# Reading a nanobody interface on a DUF3168 protein

A loop tyrosine, next to an aspartate and beside a set of beta strands, marks this site on a DUF3168 domain-containing protein from Pseudomonadota. The strands carry both hydrophobic and acidic side chains, and the binder is a nanobody modelled against them. Every structure and binding outcome here is computed rather than measured.

Target sequence: MTIHATVTAALSAVLANTWAVELPADPTWPALVFDVDSTPETGWVLGAGYDQHVVAVVILARERTEIATLRPQIEAALQAIPGYMADEEHGDADYADDPSVYAYFMNFRIRTPH

Starting nanobody: EVQLVESGGGLVQPGRSLTLSCAASGSTSINYIMGWYRQAPGKQRELVAAIEGGSTEYADSVKGRFTISRDNAKNSIYLQMNSLRPEDTALYYCARINRPAYVATNWGQGTQVTVSS

This is the structural model for those sequences.
């Protein structure tokens, strides 16, 4: 299973309204959107090595309380993925397309073997 | 962990030019867009200009007058502001824009631009 498929499954279990890379036209809220930036890790002796992934997740919701409810569920879902290494940056974000929508970003570092 | 530091603001007369600079530091492997926002007193922060690779975007109110550019070697972006007007008076922020949903995720402290006679 690819890292994209793994993350999709994990986040969709938290909120069905989950999108990879881009939100749809006329999005509905609350929504999750994520992207993955992957690089090979070199120098690992016992196998072919790992791919390093930074998974960026954005929560978009009309109410701050919806974000507060979803944050720990997303943390738990991503931290349960085999190869999870660390949480990265997170915090409030601004969604320019609709200022009435609150945004929160969360980044995670995950490794997968080749 | 990403830190953004703006500079170049000041007081200028209408019709003059300023160049804003933003230096980014810290580590991340996520692809991102950089942009300039501004906030006038009593108003919401608004996107002014954004750059992703070679592609640029501008607010209608500044198109043709402002130019965003990037120097990847210096991990810096710039905003060249020409033909400044009093309505351009604002606190200008550099921001990192996250690719999913294009949300602004990291902010500098801001640099004040005042356009006044």
């Amino acid at each position: 299973m690819t890292i994209h498929a793994t993350v999709t499954a994990a986040l969709s279990a938290v909120l069905a309204n989950t999108w990879a890379v881009e939100l749809p036209a006329d999005p509905t809220w609350p929504a999750l959107v994520f992207d993955v930036d992957s690089t090979p890790e070199t120098g690992w002796v016992l196998g072919a090595g790992y791919d390093q992934h930074v998974v960026a997740v954005v929560i978009l919701a009309r109410e701050r309380t919806e974000i507060a409810t979803l944050r720990p569920q997303i943390e738990a879902a991503l931290q349960a993925i085999p190869g999870y290494m660390a949480d990265e940056e997170h915090g409030d974000a601004d969604y320019a397309d609709d200022p009435s929508v609150y945004a929160y970003f969360m980044n995670f570092r995950i490794r997968t073997p080749h | 962990e990403v830190q953004l530091v703006e500079s170049g603001g000041g007081l200028v007369q209408p019709g003059r030019s300023l160049t804003l600079s933003c230096a980014a530091s810290g580590s991340t492997s996520i692809n991102y867009i950089m942009g300039w926002y501004r906030q006038a007193p009593g108003k919401q922060r608004e996107l002014v200009a954004a750059i992703e690779g070679g592609s640029t975007e501008y607010a209608d109110s500044v198109k043709g007058r402002f130019t965003i550019s990037r120097d990847n070697a210096k991990n810096s972006i710039y905003l060249q502001m020409n033909s400044l007007r009093p309505e351009d008076t604002a606190l200008y922020y550099c921001a990192r824009i996250n690719r999913p949903a294009y949300v602004a995720t990291n902010w500098g402290q801001g640099t004040q631009v005042t356009v006044s006679s």

Residues are numbered sequentially along each chain, not by an antibody scheme. The nanobody's third binding loop, CDR3, makes most of the starting contacts, with others from CDR1 and the framework. Each variant is compared with the working design, the best one so far.

## CDR3 along the strands

R96S, at the base of CDR3, is predicted to weaken binding. Arg96 forms a salt bridge with target Glu89, which a short, neutral serine cannot replace. The variant has no reliable modelled pose, so blaming the lost bridge is an inference. Arg96 stays.

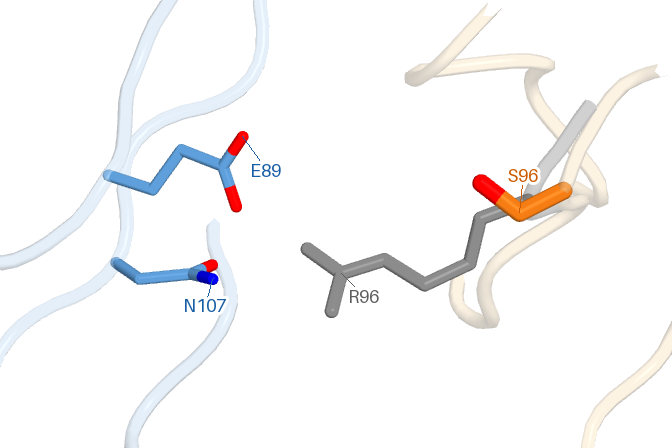
R96S near target Glu89 and Asn107, with the old side chain gray, the new one orange and target residues blue. Throughout, dashed lines are the polar contacts of just the one model drawn; some don't hold up in repeat predictions, and the text doesn't count them.

With R99S and V103I together, the nanobody is predicted to bind far more weakly. Arg99 pairs with target Asp35, while Val103 nestles against target Val58, Ala93, Asp94 and the loop tyrosine, Tyr95. Lost charge or added bulk could be responsible, but the variant cannot be placed with confidence, and both substitutions are dropped.

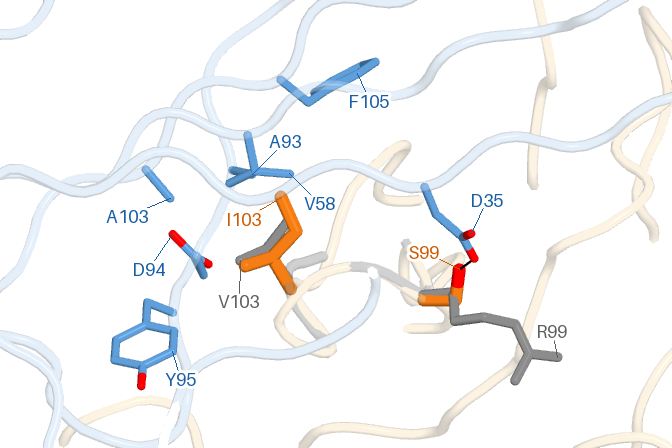
R99S and V103I with target Asp35, Val58 and Tyr95.

N98Q comes out ahead in the prediction. Asn98 only grazes target Phe105 and Asn107, whereas glutamine rests against the ring and hydrogen-bonds to the asparagine. The extra methylene probably brings the amide within reach. Gln98 enters the working design, although binder Arg99 loses its salt bridge.

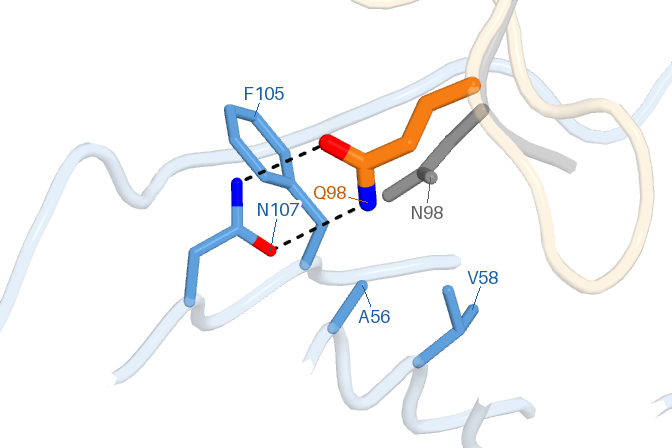
N98Q with target Phe105 and Asn107.

## The middle of CDR3 and its flanks

Y102F leaves predicted binding about the same. Either ring merely brushes target Asp94, so the hydroxyl seems to contribute little in this pose. The working design keeps Tyr102.

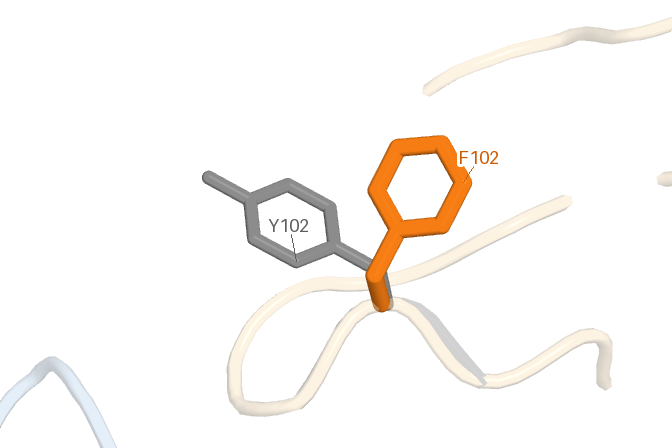
Y102F, with no target residue near enough to draw.

P100A is predicted to strengthen binding. Proline touches target Val33, Phe34, Asp35, Ala56 and Val58, and alanine keeps only Val33 and Phe34. However, binder Arg99 regains its bridge to target Asp35, and binder Ala101 trades contact with target Tyr95 for a backbone hydrogen bond to target Val21. Removing the rigid ring may let these neighbours settle better. Ala100 is carried forward.

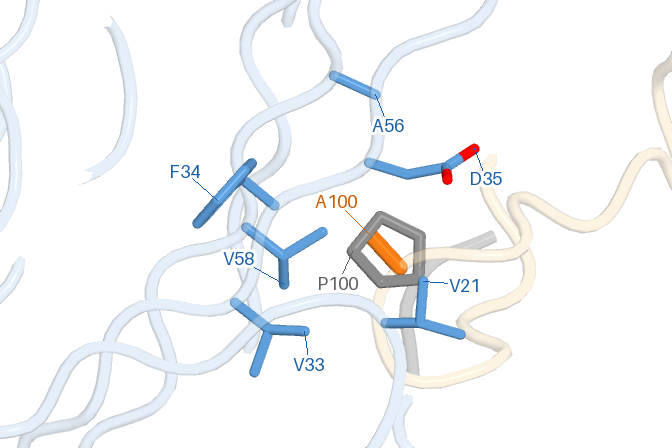
P100A with target Val21, Val33, Phe34 and Asp35.

N31S in CDR1, paired with T105A in CDR3, comes out behind in the prediction. Serine gives up Asn31's hydrogen bond to target Asp37, while alanine still meets target Phe105, with less surface to offer. Binder Gln98 also loses its bond to target Asn107. Either substitution could carry the cost, and neither is kept.

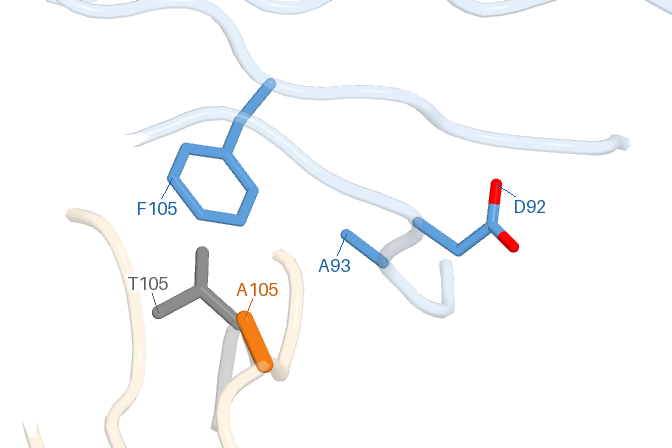
T105A with target Asp92, Ala93 and Phe105.

The variant with A100Y and A104R is predicted to bind much more weakly. Ala100 lies against target Val33 and Phe34, and Ala104 bonds backbone to backbone with target Asp94. Either large replacement might disturb this close approach, though there is no trustworthy pose to show it. Both alanines remain.

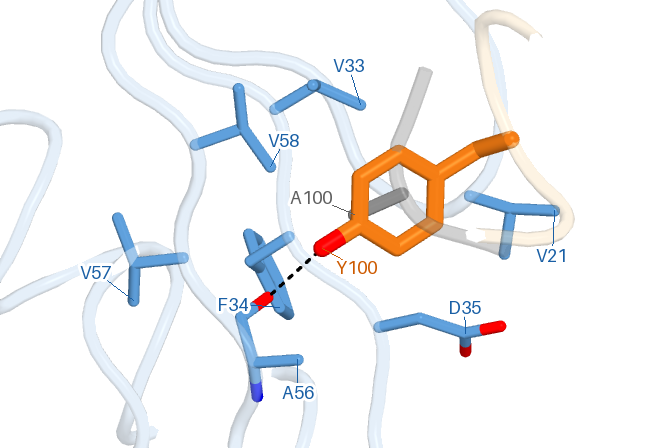
A100Y with target Val33, Phe34 and Val58.

## CDR3 beside the tyrosine loop

A101M is predicted to weaken binding. Methionine retains alanine's contact with target Val33 and reaches target Glu22, Leu23 and Tyr95, but the backbone bond to target Val21 disappears. The added packing apparently fails to compensate for disturbing the loop, so Ala101 stays.

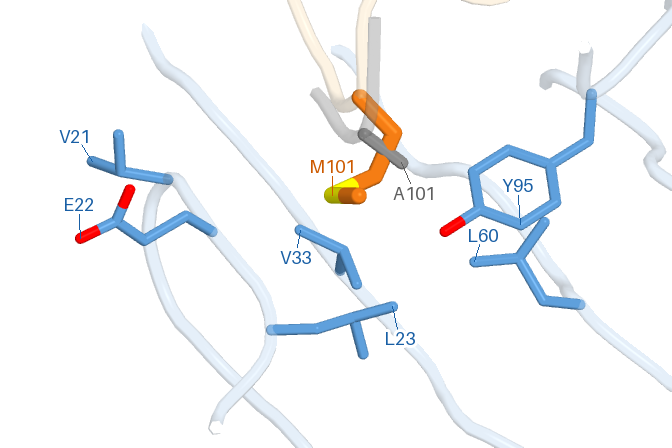
A101M with target Val21, Leu23, Val33 and Tyr95.

V103Y falls far behind in the prediction. Valine fits between target Val58 and the loop from Ala93 to Tyr95, a space that a phenol ring probably overfills. No dependable pose emerges to confirm this, and Val103 is retained.

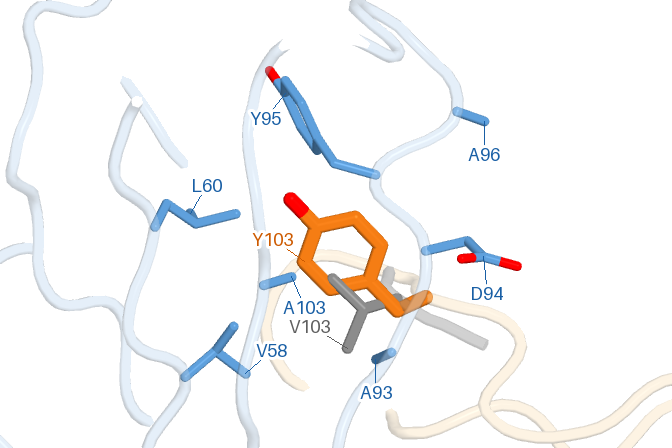
V103Y with target Val58, Ala93, Asp94 and Tyr95.

Combining N31T with A101H is predicted to weaken binding greatly. Threonine loses Asn31's hydrogen bond and scarcely reaches target Asp37. Histidine preserves the backbone bond to target Val21 and adds a hydrogen bond to target Tyr95, yet binder Val103 loses contact with target Asp94. Crowding by histidine is plausible, but its share cannot be separated from threonine's. Neither is adopted.

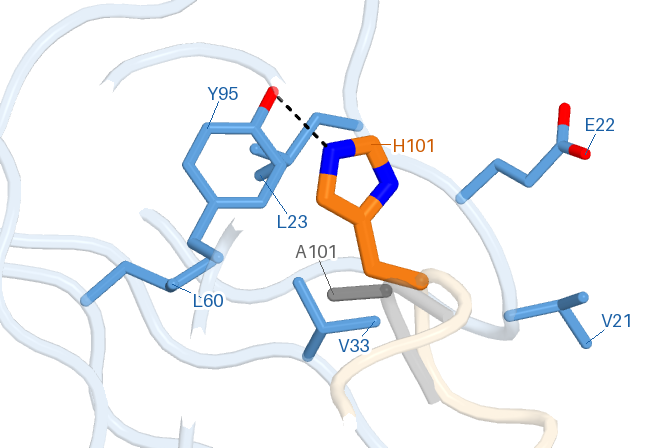
A101H with target Val21, Leu23 and Tyr95.

## CDR1 and the CDR3 backbone

The variant carrying N31E and A104V is predicted to bind more tightly. Glutamate replaces a hydrogen bond to target Asp37 with a nearby like charge, normally unfavorable, while valine keeps alanine's backbone bond to target Asp94. These contacts do not explain the gain. Valine's preference for an extended backbone might help, but it is not tested alone. Both join the working design.

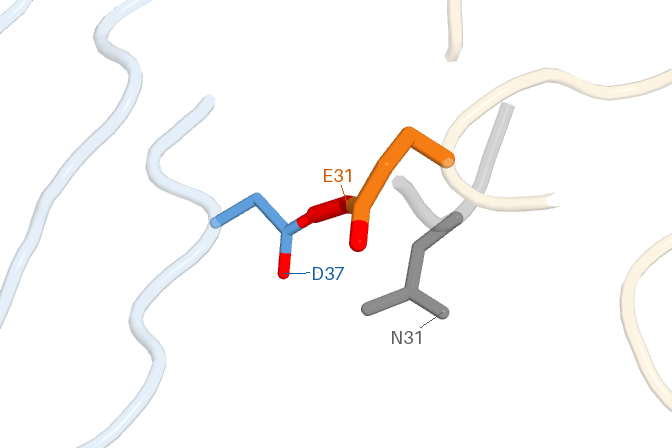
N31E beside target Asp37.

For A100K, the prediction is much weaker binding. Lysine leaves target Val33 and lies along Val21, Phe34 and Asp35 without forming a salt bridge. Next door, binder Ala101 loses its backbone bond to target Val21, and binder Tyr102 its hydrogen bond to target Glu22. The long side chain seems to unseat the loop, and Ala100 stays.

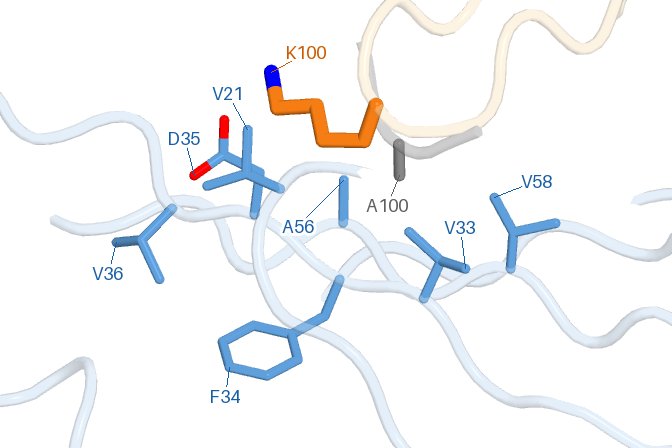
A100K with target Val21, Phe34 and Asp35.

R96E, A101K and V103T together come out far behind in the prediction. The first turns the partner of target Glu89 into a like charge, the second puts a long cation where alanine meets target Val33, and the third makes the contact with target Val58 more polar. Any could hurt, and the pose is too uncertain to say which. All are discarded.

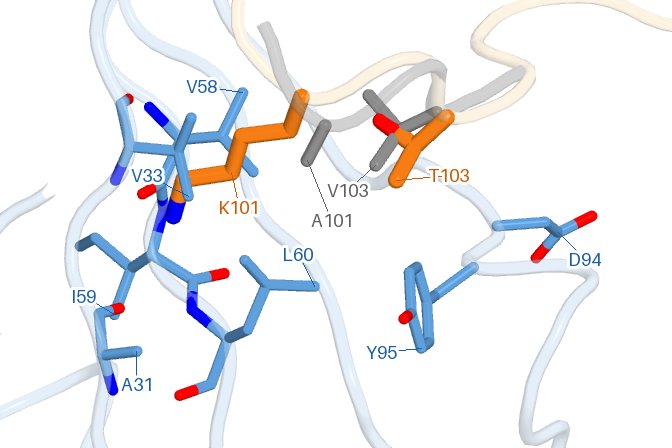
A101K and V103T laid onto the earlier design's pose, with target Val33, Val58 and Tyr95.

Y102N with V103Y is predicted to bind far more weakly. Tyr102 hydrogen-bonds to target Glu22 in the working design, and Val103 sits against target Val58 and Tyr95. The variant has no reliable pose. Since V103Y alone produces a large drop, this says little about asparagine. The working design is unchanged.

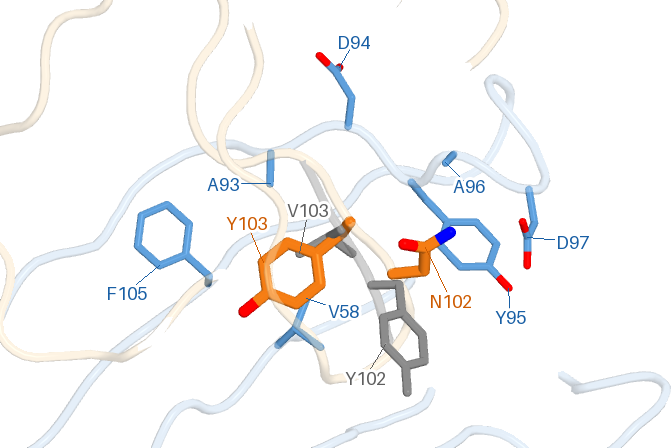
Y102N and V103Y with target Val58, Asp94 and Tyr95.

The combination of Q98P, R99F and Y102T is predicted to weaken binding sharply. Proline loses glutamine's bond to target Asn107. Phenylalanine trades the bridge to target Asp35 for broad packing, including target Val33 and Phe34, which binder Ala100 vacates. Residue 102 moves from target Glu22 to a backbone bond with target Ala96, and binder Ala101 loses its own backbone bond. The new contacts appear to displace more useful ones, and none of the substitutions is kept.

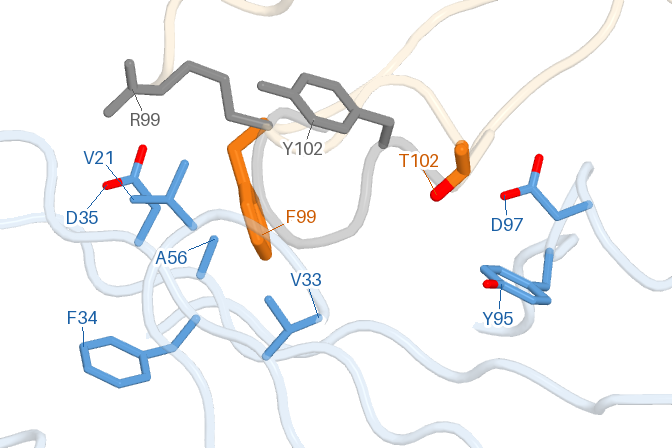
R99F and Y102T with target Val33, Phe34, Asp35 and Tyr95.

## The acidic residues and the valine loop

Y102I comes out about level in the prediction. Isoleucine gives up tyrosine's hydrogen bond and packing with target Glu22 and finds no lasting partner, which suggests those contacts are worth little. Tyr102 remains.

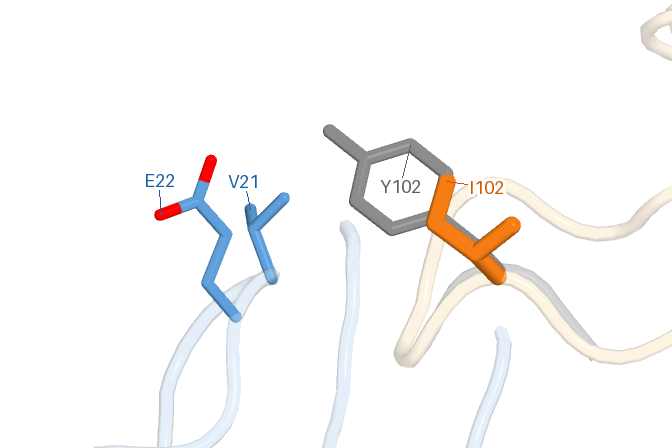
Y102I with target Val21 and Glu22.

With E31K, R99L and T105L, the nanobody is predicted to bind more tightly. Lys31 turns a like-charge encounter with target Asp37 into a salt bridge. Leu99 exchanges the bridge to target Asp35 for hydrophobic contact with target Val21, and Leu105 takes over threonine's place against target Phe105. Binder residues 28 to 30 also gain contacts with target Glu89 and Arg109. The charge reversal is an appealing explanation, but no substitution is isolated. All three are carried forward.

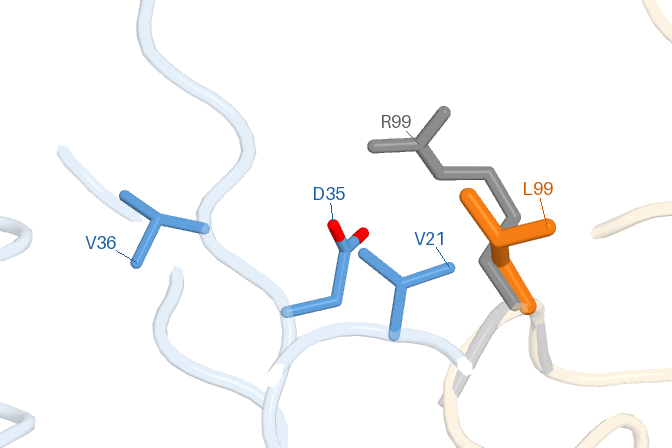
R99L with target Val21, Asp35 and Val36.

I30S plus A101I comes out behind in the prediction. Serine loses Ile30's packing against target Glu89 and Asn107. Ile101 reaches target Glu22, Leu23 and Tyr95 but forfeits the backbone bond to target Val21. The pose shifts, and CDR1 loses hydrogen bonds to target Glu88, Glu89 and Arg109. Either substitution may contribute, and both are dropped.

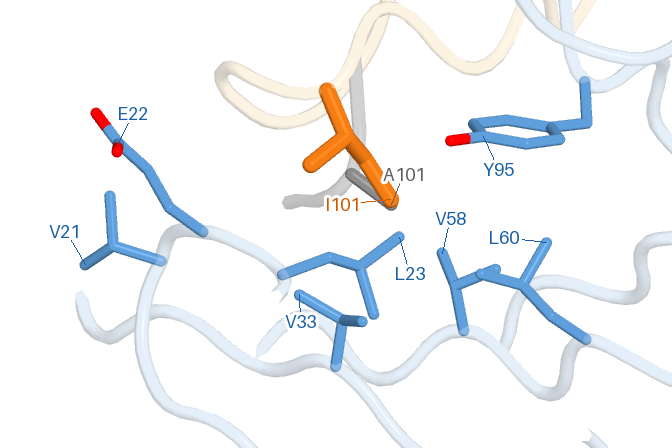
A101I with target Val21, Leu23, Val33 and Tyr95.

A101W is predicted to weaken binding. Tryptophan loses alanine's contacts with target Val21 and Val33 and makes no stable replacements, while binder Lys31 loses its salt bridge. The indole is probably too large for this spot, and Ala101 stays.

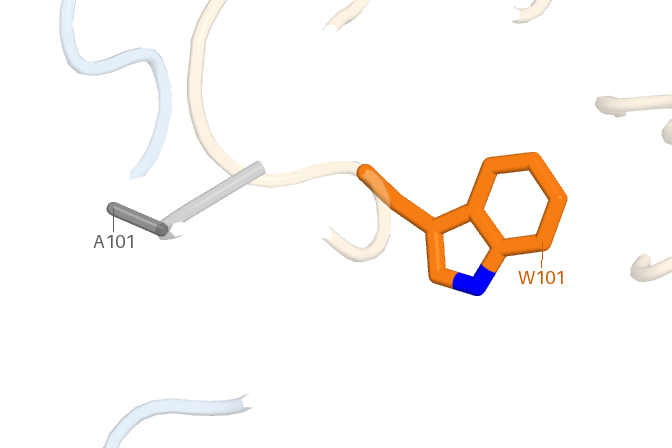
A101W, with the old binder laid onto the new pose and no target residue near enough to draw.

## The whole interface

The best design overall carries N31K, N98Q, R99L, P100A, A104V and T105L. It has a confidently modelled interface and is predicted to bind far more tightly than the start.

Final nanobody: EVQLVESGGGLVQPGRSLTLSCAASGSTSIKYIMGWYRQAPGKQRELVAAIEGGSTEYADSVKGRFTISRDNAKNSIYLQMNSLRPEDTALYYCARIQLAAYVVLNWGQGTQVTVSS

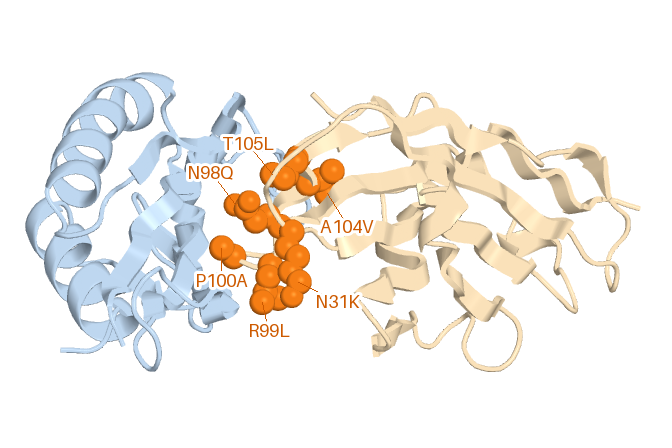
The final complex, with the target pale blue, the binder pale orange and side chains that differ from the start as orange spheres.

The predictions favor a compact CDR3 whose backbone can hydrogen-bond to target Val21 and Asp94. That means alanine at binder positions 100 and 101, and valine at 103 between target Val58 and Tyr95. Around this core, they favor a positive Arg96 opposite target Glu89 and an amide long enough, Gln98, to reach target Asn107.

Binder Lys31 facing target Asp37, along with hydrophobic Leu99, Val104 and Leu105, has support only in combination, as does keeping Ile30. Binder position 102 tolerates phenylalanine or isoleucine. The predictions disfavor removing the positive charge at binder position 96 and adding bulk at 100, 101 or 103, even when the larger side chain touches more of the target.